Substitutions in a 94-residue minibinder against a bacterial S-adenosyl-L-methionine-dependent methyltransferase

The target is a bacterial S-adenosyl-L-methionine-dependent methyltransferase, of which the sequence shown may be a single domain: MVLAAVEQHQPPGQRLVDDDLAATFLPAPARWLTEATRSAVLRKLFIAAMDRSGPGLWANLTCRKQFVADKLDDALDDIDAVVILGAGLDTRAYQLARRTQIPVFEVDLAVNIARKSAAVRRVLGALPRSVRLVAVDFERDDVLTALAEYGYLTDYRVFFIWEGVTQYLTEHAVRATLDGLRPVAAGSRLVFTYVRRDFIEGRNLYGTPKLYRRTRQRRQLWHFGLQPEDVAGFLAGYSWRLIEQVGPEQLVHRYVQPTGRNLTASQIEWSAYAEKR

The starting minibinder is: RDAEEIRKRKDELYDLLNEDDENDINKFFRNDDDDDRVFFNIIVAVVVDEVEDLMKNKSEEEAREIILRAMFLLFFIFMLFDDDYDDYFDFVYF

Co-folded model of the target and the binder:
């Protein structure tokens, strides 16, 4: 959410993402940081420092939010619920609550649900009636079973959002989650991001050795990856039909170029959009 | 090493900031020959100059807020460049 908050200070027409709640959900030190980025000099320095740490990721992490928003807007009249898998401090549930009564389930680890609950109480006073906070460990729990305790019905056509999560899970947990979604109604949608498998395996670092060291060598934070050419077959095994996927070239062309900005995107992250059969 | 090299690099960075080409600014920071301490020192020098400009014609309270926010910006950048604070990477990026 820090990147989205900083983007709100870009001149009109130059924002990679529009999110007026992004800064408000942040803890106080991060909010003060984002206020400093009202200065164009300080903002450009911050973005460049971030780029040294993770080349091209600023564009990926901001533009993917617009990709998700576009797909959700297109599908909104055809779905009965939204499920955000690994919600973190994402503001989308609260953006939706301003304009629709569709239930939104935010799913995350218990510690992250607690942080989210506190941020929502601070910013909004209370959880919107349409939003439900669901504590799940993807490595241990069944998602639909947990959602049923909060009002999920088996005939709901669901829009699933799995943004910035799959690389943190084991392959077993990713596959178990997709297996657990098999009962979901036909016409449901899934948008997710993934990191390239050849990066995860160390075969191609795409010019980001610092990122590889942080995520794979020092902490082993990232475990799962896919190759873009394999995604359609992977999803088909779980009854999802791939509609579209976008890599760095498509993100830059679609979302960066219209702003007139000259950013590149990292090769390591892709976004995919699918429909349940 | 030396204050003259840092001053020269600061002037180069200002020229890039005025041109406002993000790719060129990013390339300046991607130089493999420079370590993180050199880049942090250049960033500090530019931040100090910008803070001085922002404080012109401001009340004492406004000036203190400008300084405080800039200090948090520098603190986060320091943490991005320090291997011991890898946990902040996920907070900022993901």
């Amino acid at each position: 959410m820090v990147l989205a908050a900083v983007e709100q200070h870009q001149p009109p027409g130059q924002r990679l993402v529009d999110d007026d709640l992004a800064a408000t959900f942040l803890p106080a030190p991060a909010r003060w940081l984002t206020e400093a980025t009202r200065s164009a000099v300080l903002r450009k320095l911050f973005i460049a420092a971030m780029d040294r740490s993770g080349p091209g990721l600023w564009a990926n992490l901001t533009c993917r939010k617009q990709f998700v928003a576009d797909k959700l807007d297109d599908a909104l009249d055809d779905i009965d619920a939204v499920v955000i898998l690994g919600a973190g401090l994402d503001t989308r549930a609260y953006q939706l609550a301003r304009r629709t009564q569709i239930p939104v389930f935010e799913v995350d680890l218990a510690v992250n649900i607690a942080r989210k609950s506190a941020a929502v109480r601070r910013v909004l006073g209370a959880l919107p009636r349409s939003v439900r906070l669901v504590a799940v460990d993807f490595e241990r729990d069944d998602v639909l079973t947990a959602l049923a305790e909060y009002g999920y019905l088996t005939d709901y056509r669901v829009f699933f959002i799995w943004e910035g999560v799959t690389q943190y899970l084991t392959e077993h947990a990713v596959r178990a989650t997709l297996d657990g979604l098999r009962p979901v109604a036909a016409g449901s949608r899934l948008v997710f991001t993934y990191v390239r498998r050849d990066f995860i395996e160390g075969r191609n670092l795409y010019g980001t050795p610092k990122l590889y060291r942080r995520t794979r060598q020092r902490r082993q934070l990232w475990h799962f990856g896919l190759q873009p050419e394999d995604v359609a077959g992977f999803l088909a095994g779980y009854s999802w039909r791939l509609i579209e996927q976008v890599g760095p070239e498509q993100l830059v062309h679609r979302y960066v170029q219209p702003t007139g900005r000259n950013l590149t995107a990292s090769q390591i992250e892709w976004s995919a959009y699918a429909e349940k059969r | 090493r030396d204050a003259e090299e840092i001053r020269k690099r600061k002037d180069e960075l200002y020229d890039l900031l005025n041109e406002d080409d993000e790719n060129d600014i990013n390339k300046f920071f991607r130089n493999d020959d420079d370590d993180d301490r050199v880049f942090f020192n250049i960033i500090v020098a530019v931040v100090v100059d910008e803070v001085e400009d922002l404080m012109k014609n401001k009340s004492e309270e406004e000036a203190r807020e400008i300084i405080l926010r800039a200090m948090f910006l520098l603190f986060f950048i320091f943490m991005l460049f320090d291997d011991d604070y890898d946990d902040y990477f996920d907070f900022v990026y993901f």

Every structure described here is a computed model, and every outcome is a judgment derived from such models rather than a laboratory measurement of binding.

Trial 1 combines N26D and F29Y on binder helix 2 with D35Q in the following loop and A70Y on helix 4. Together they are predicted to be strongly harmful, and the starting design remains the incumbent. In the incumbent, N26 lies against target D51, while F29 covers L45 and A48 and its backbone hydrogen-bonds to R52. D35 and A70 make only slight contact, with R52 and A36. With the substitutions, the model no longer places the binder reliably, so no new contacts can be read. One plausible contributor is N26D, which puts a negative charge where the neighboring target residue, D51, is also negative.

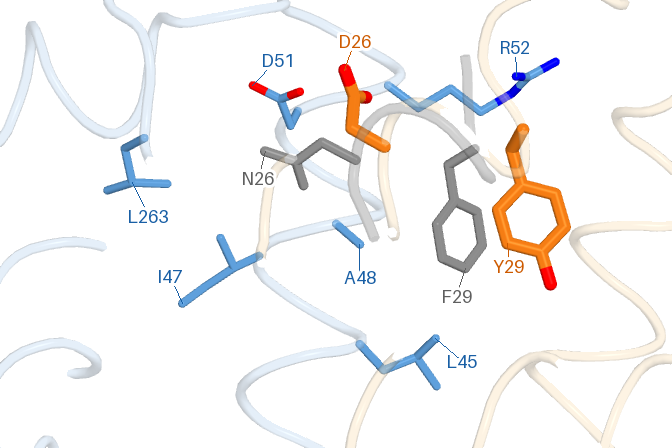
Close-up of N26D and F29Y, with the old side chains in gray, the new ones in orange and target residues including L45, A48, D51 and R52 in blue. Here and below, any dashes link polar atoms that lie close in one sampled model; the discussion ignores those that don't recur across predictions.

Trial 2 tests L17M on helix 1, N31W in the loop after helix 2, and L73R on helix 4. The set is expected to reduce affinity severely, and none of it is kept. M17 extends the contact of L17 with K44 to V41 and L45, and W31 gains a backbone hydrogen bond to R52. L73, however, sits against target L42 and F46, and R73 gives up both for A36. The likeliest weakness is the arginine, whose charge suits a nonpolar patch poorly, although the three substitutions are not separated.

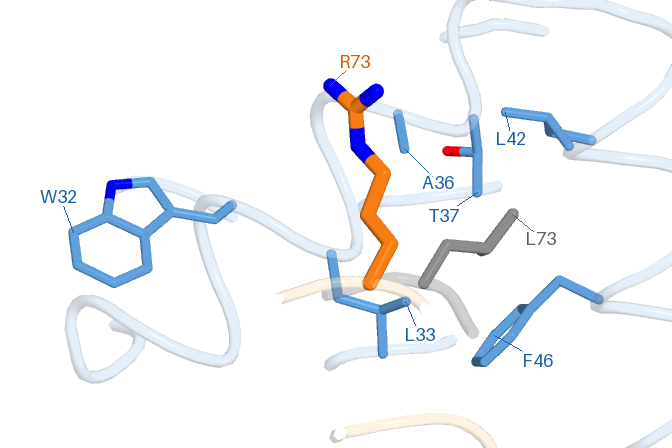
Close-up of L73R, with target residues including A36, L42 and F46.

Trial 3 brings together R30Q on helix 2 and F91Q and V92M on helix 5. This combination is predicted to be harmless, with no real change either way, so the incumbent stays. R30 forms a salt bridge with target D51; Q30 keeps only a hydrogen bond to it. F91 rests against P27 and A30, and Q91 loses both. M92 keeps the contact of V92 with M50 and adds F46. The full charge at position 30 may therefore contribute little to the prediction.

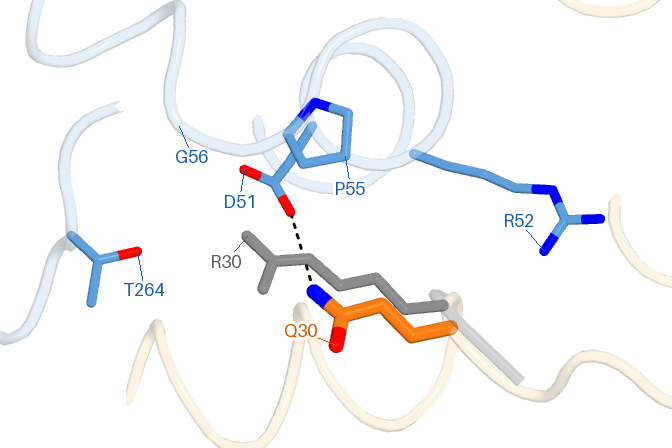
Close-up of R30Q, with target residues including D51, P55 and T264.

Trial 4 pairs E22S on helix 2 with L73M on helix 4 and F89M on helix 5. It too is expected to leave affinity about where it was, and the incumbent is unchanged. E22 has a salt bridge with target R261 and touches L263; S22 loses both. M73 retains L42 and F46 and also reaches L33 and A36. M89 stays on L211 but exchanges R214 for T215, L221 and W222. Methionine is nonpolar, like leucine, which may be why the helix 4 contact survives.

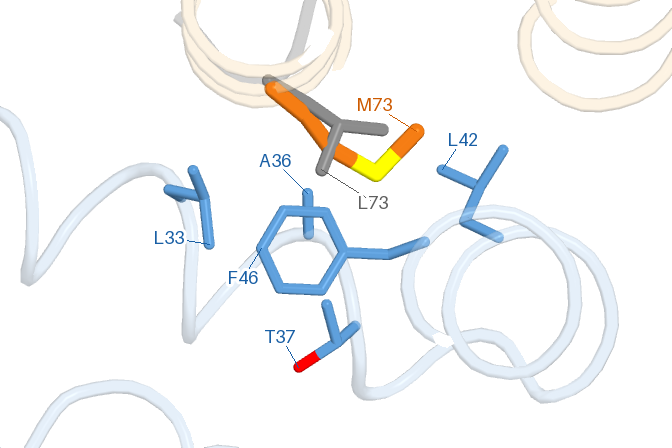
Close-up of L73M, with target residues including L33, A36, L42 and F46.

Trial 5 replaces three phenylalanines: F39M on helix 3, F72T on helix 4, and F94Q at the C-terminal end. The set is predicted to be helpful by a plain margin, and all three substitutions are carried forward into a new incumbent. M39 keeps the contact of F39 with target R52. T72 still meets P29 and W32 and adds L33. F94 touches L61 and W222, whereas Q94 leaves them and forms a backbone-to-backbone hydrogen bond with M1. Elsewhere, L17 gains V41 and a backbone hydrogen bond to K44, while V46 loses L45. These mixed changes do not show which substitution matters most, but large aromatic rings are evidently not required at all three positions.

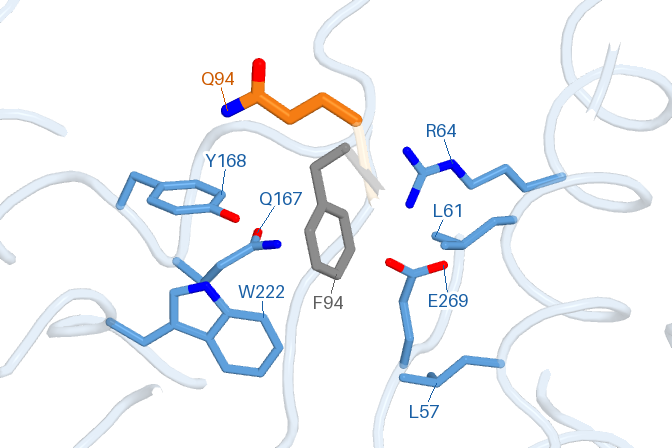
Close-up of F94Q, with target residues including L57, L61, Y168 and W222.

Trial 6 applies N26S and R30N on helix 2, R69E on helix 4, and D86Y on helix 5 to this new incumbent. The result is predicted to be harmless, and nothing is adopted. S26 and N30 both lose contact with target D51. E69 remains against W32, E35 and A36, although its negative charge now lies close to that of E35. Y86 gives up the salt bridge of D86 with R218 but rests against R214, R218 and R219. The contacts do not explain why the like charges at E69 and E35 carry no visible penalty.

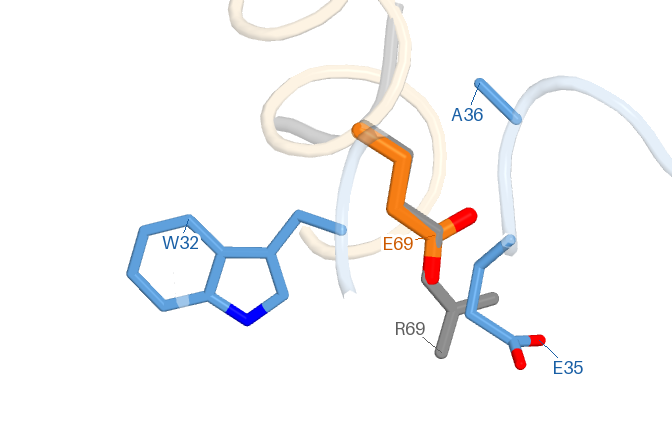
Close-up of R69E, with target residues W32, E35 and A36.

Trial 7 joins L17F on helix 1, D20E in the next loop, and E50D on helix 3. It is expected to reduce affinity, plainly though not drastically, and the incumbent holds. L17 touches target V41, K44 and L45 and has a backbone hydrogen bond to K44; F17 loses V41 and that hydrogen bond. E20 has the same charge as D20 but loses the salt bridge with K44. D50 preserves the contacts of E50 with S39, V41 and L42. The larger phenylalanine may fit less well at position 17, though the trial does not isolate it.

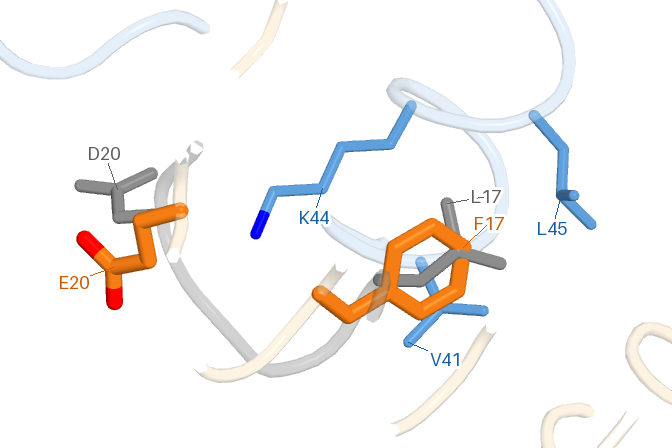
Close-up of L17F and D20E, with target residues V41, K44 and L45.

Trial 8 returns to position 17 with L17V, alongside F76H on helix 4 and D83Q in the loop before helix 5. These changes are predicted to be harmless, and the incumbent is retained. V17 keeps V41 and K44 but not L45. H76 still lies against target P29 and L33, and its side chain hydrogen-bonds to the backbone of P29. Q83 loses the salt bridges of D83 with R213 and R214, while its backbone keeps a hydrogen bond to R218. Valine is smaller than leucine but still nonpolar, which may suffice here.

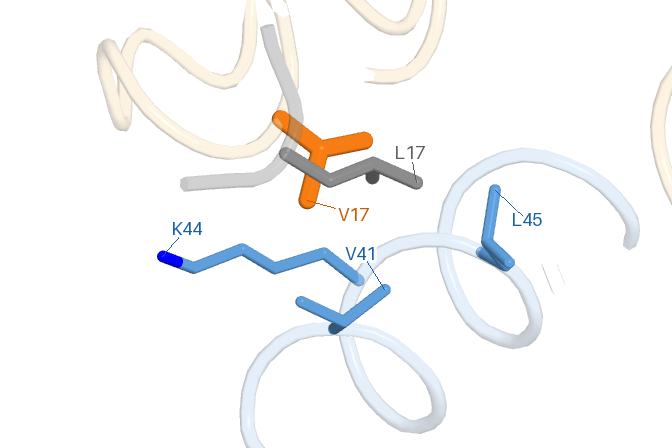
Close-up of L17V, with target residues V41, K44 and L45.

Trial 9 contains E22F on helix 2, E50L on helix 3, I77W on helix 4, and Q94V at the C-terminal end. Taken together, they are predicted to be severely harmful, and the incumbent stands. Before the change, E22 pairs with target R261, E50 hydrogen-bonds to S39, I77 sits against F46 and A49, and the backbone of Q94 bonds to that of M1. Afterward the binder has no dependable placement, so the loss cannot be traced to individual contacts. Tryptophan is much bulkier than isoleucine, and crowding at position 77 is one possible cause.

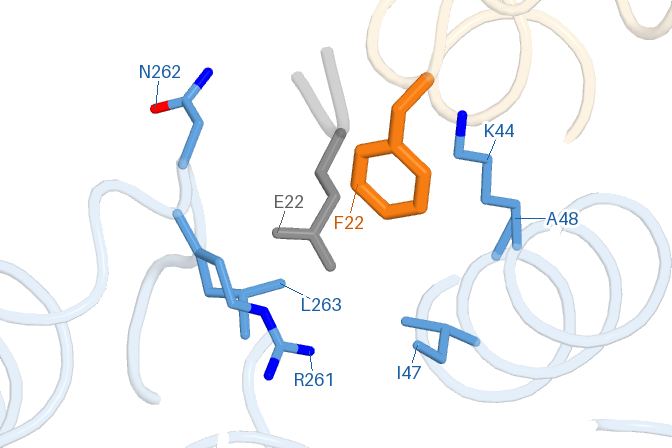
Close-up of E22F, with target residues including K44, R261, N262 and L263.

Trial 10 introduces N26L and F29A on helix 2, D34I in the loop that follows, and V47A on helix 3. The group is expected to enhance affinity by a plain margin, and all four substitutions join the incumbent. N26 touches only target D51, whereas L26 also covers I47 and A48. A29 loses L45, A49 and R52 as side-chain neighbors but keeps A48 and the backbone hydrogen bond to R52. I34 likewise retains its backbone hydrogen bond to R52, and A47 has only faint contact with L42 and L45. A nonpolar leucine suits I47 and A48 better than asparagine does, a probable part of the gain, but the four are not tested separately.

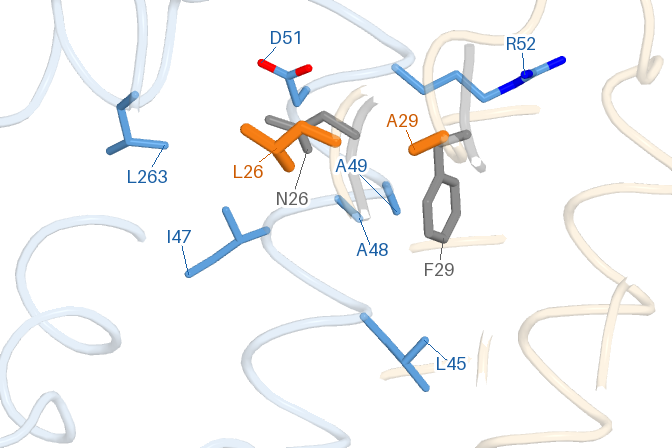
Close-up of N26L and F29A, with target residues including L45, I47, A48, D51 and R52.

Trial 11 makes R69Q and M71A on helix 4 and D83E in the following loop. It is predicted to be harmless, and the incumbent does not change. Q69 keeps all three neighbors of R69: target W32, E35 and A36. Position 71 has no lasting target contact before or after. E83 keeps its salt bridge with R218 but loses those with R213 and R214. Since glutamate carries the same charge as aspartate, the surviving pairing with R218 is unsurprising.

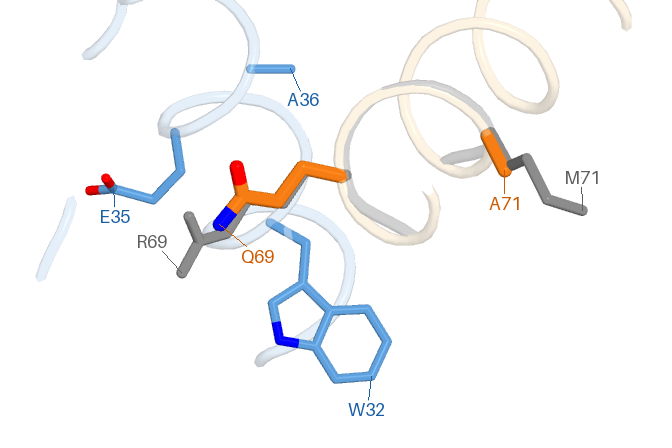
Close-up of R69Q and M71A, with target residues W32, E35 and A36.

Trial 12 places E22D, A29D and R30Y together on helix 2. The outcome is predicted to be strongly harmful, and all three are dropped. D22 keeps the salt bridge with target R261 but loses L263. D29 forms a salt bridge with R52 and leaves A48. Y30 loses everything R30 holds: the salt bridge with D51, the contact with P55 and the hydrogen bond to T264. L26, itself unaltered, also comes away from I47 and A48. A charged residue at position 29 may be poorly suited to this mostly nonpolar stretch, even with R52 nearby.

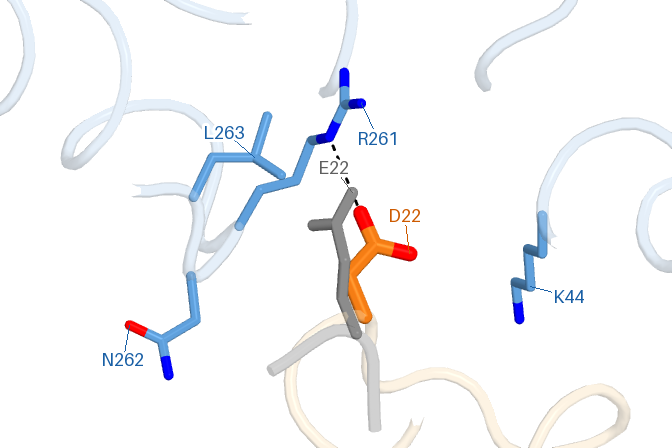
Close-up of E22D, with target residues K44, R261, N262 and L263.

Trial 13 covers T72S and F76H on helix 4 with D86T and F91L on helix 5. No meaningful shift in affinity is expected, and the incumbent remains. S72 keeps target W32, and its side chain hydrogen-bonds to the backbone of P29. H76 retains L33 and adds P29. T86 loses the salt bridges of D86 with R214 and R218 but still rests against R214 and R219. L91 leaves V2, P27 and A30 altogether. The contact made by F91 may thus add little to the prediction.

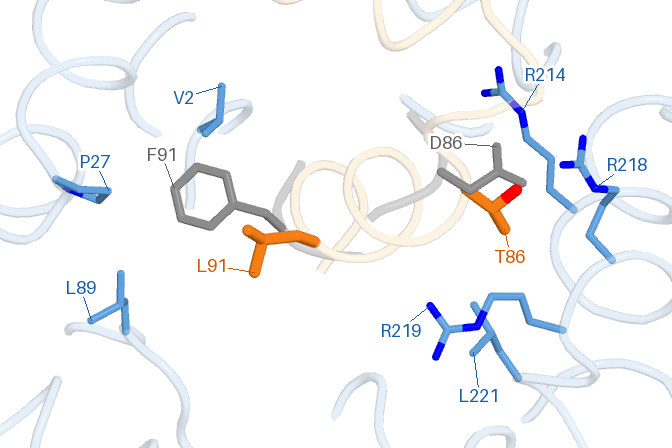
Close-up of D86T and F91L, with target residues including V2, P27, R214, R218 and R219.

Trial 14 assembles L17W on helix 1, E50L on helix 3, L73M on helix 4, and D87Y on helix 5. The combination is predicted to be severely harmful and is rejected. W17 gains target V41 and L45 beside K44. L50 keeps V41 but loses L42 and the hydrogen bond to S39. M73 holds L42 and F46, gains L45, and gives up L33 and A36. Y87 loses the salt bridge of D87 with R219. Tyrosine lacks the negative charge that pairs with this arginine, which may contribute to the loss.

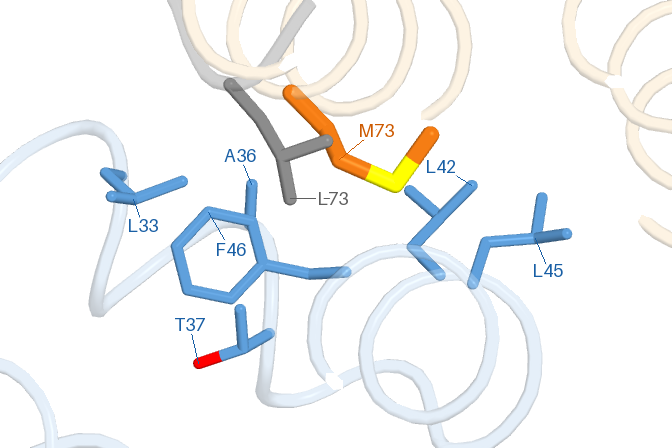
Close-up of L73M, with target residues including L33, A36, L42, L45 and F46.

Trial 15 tries D20E in the loop after helix 1, I43F on helix 3, and F81I on helix 4. These are predicted to be harmless, leaving the incumbent in place. E20 loses the salt bridge of D20 with target K44. F43 keeps L45 and extends to A48 and A49. I81 maintains both contacts of F81, with A49 and R52. Isoleucine is nonpolar too, which probably lets it stand in for phenylalanine at position 81.

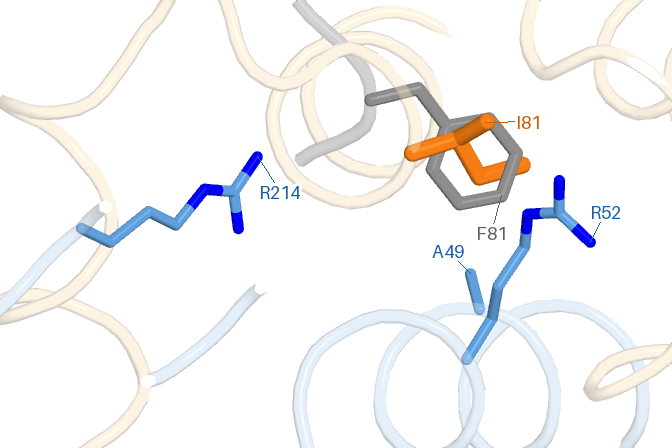
Close-up of F81I, with target residues A49, R52 and R214.

Trial 16 unites L17A on helix 1, R69H on helix 4, D83E in the loop, and Y93W on helix 5. Affinity is expected to be essentially unchanged, and the incumbent is kept. A17 exchanges side-chain contact with K44 for V41, while its backbone hydrogen-bonds to K44. H69 keeps target W32, E35 and A36, and E83 retains salt bridges with R213 and R218. W93 loses the hydrogen bonds of Y93 to the backbone of M50 and G54, but still covers M50, L57 and L61 and adds L3. The large aromatic surface preserved at position 93 may offset the lost hydrogen bonds.

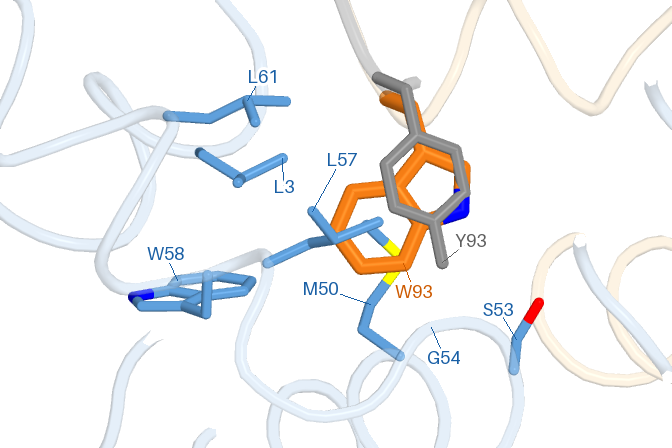
Close-up of Y93W, with target residues including L3, M50, G54, L57 and L61.

Trial 17 consists of M39N on helix 3 with L73I and I77R on helix 4. It is predicted to be strongly harmful, and the incumbent is not replaced. The whole binder shifts on the target, and all three positions lose their contacts: M39 with R52, L73 with L33, A36, L42 and F46, and I77 with F46 and A49. The most likely problem is I77R, which brings a positive charge to a nonpolar site, but the other two substitutions cannot be excluded.

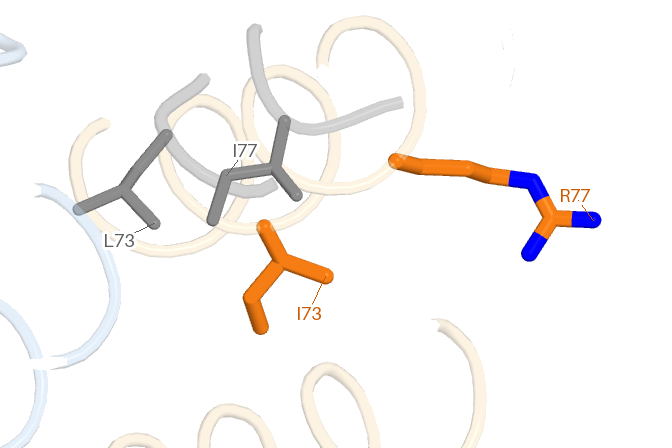
Close-up of L73I and I77R, with the old binder laid onto the new pose and no target residue close enough to be drawn.

The best design overall is the incumbent established in trial 10. It carries N26L, F29A, D34I, F39M, V47A, F72T and F94Q, and is predicted to be far better than the starting design: RDAEEIRKRKDELYDLLNEDDENDILKFARNDDIDDRVMFNIIVAVAVDEVEDLMKNKSEEEAREIILRAMTLLFFIFMLFDDDYDDYFDFVYQ

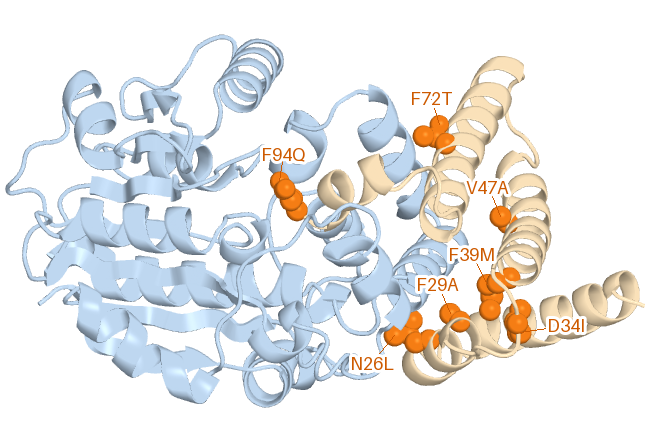
The whole final complex, with the target in pale blue, the binder in pale orange and the side chains that differ from the start as orange spheres.

The predictions favor a binder that lays nonpolar side chains along the target's own nonpolar surface. On helix 4, L73 and I77 face L33, A36, L42, F46 and A49. Arginine at either position appears only in strongly harmful sets, as does tryptophan at 77; methionine at 73 is harmless in one set and part of a harmful one in another. On helix 2, leucine at 26 and alanine at 29 belong to a helpful set, while aspartate at either position appears only in harmful ones. At position 17, valine and alanine are tolerated, whereas methionine, phenylalanine and tryptophan occur only in losing combinations.

Around the target's arginines, acidic side chains are a natural match: D36 faces R52 and K210, D83 and D86 face R213, R214 and R218, and D87 faces R219. Individual pairings can nevertheless be lost without predicted cost, as the harmless changes at 83 and 86 show. Keeping E50 near S39 and D87 near R219 seems prudent, since leucine at 50 and tyrosine at 87 appear only in harmful sets. Position 69 is permissive, and 76 accepts histidine; threonine or serine serves at 72, and a large aromatic residue at 93. The main things to avoid are charge against the nonpolar patch, negative charge beside D51, and excess bulk at 17 or 77. Because substitutions are tested in groups, these remain tendencies rather than proven single-residue effects.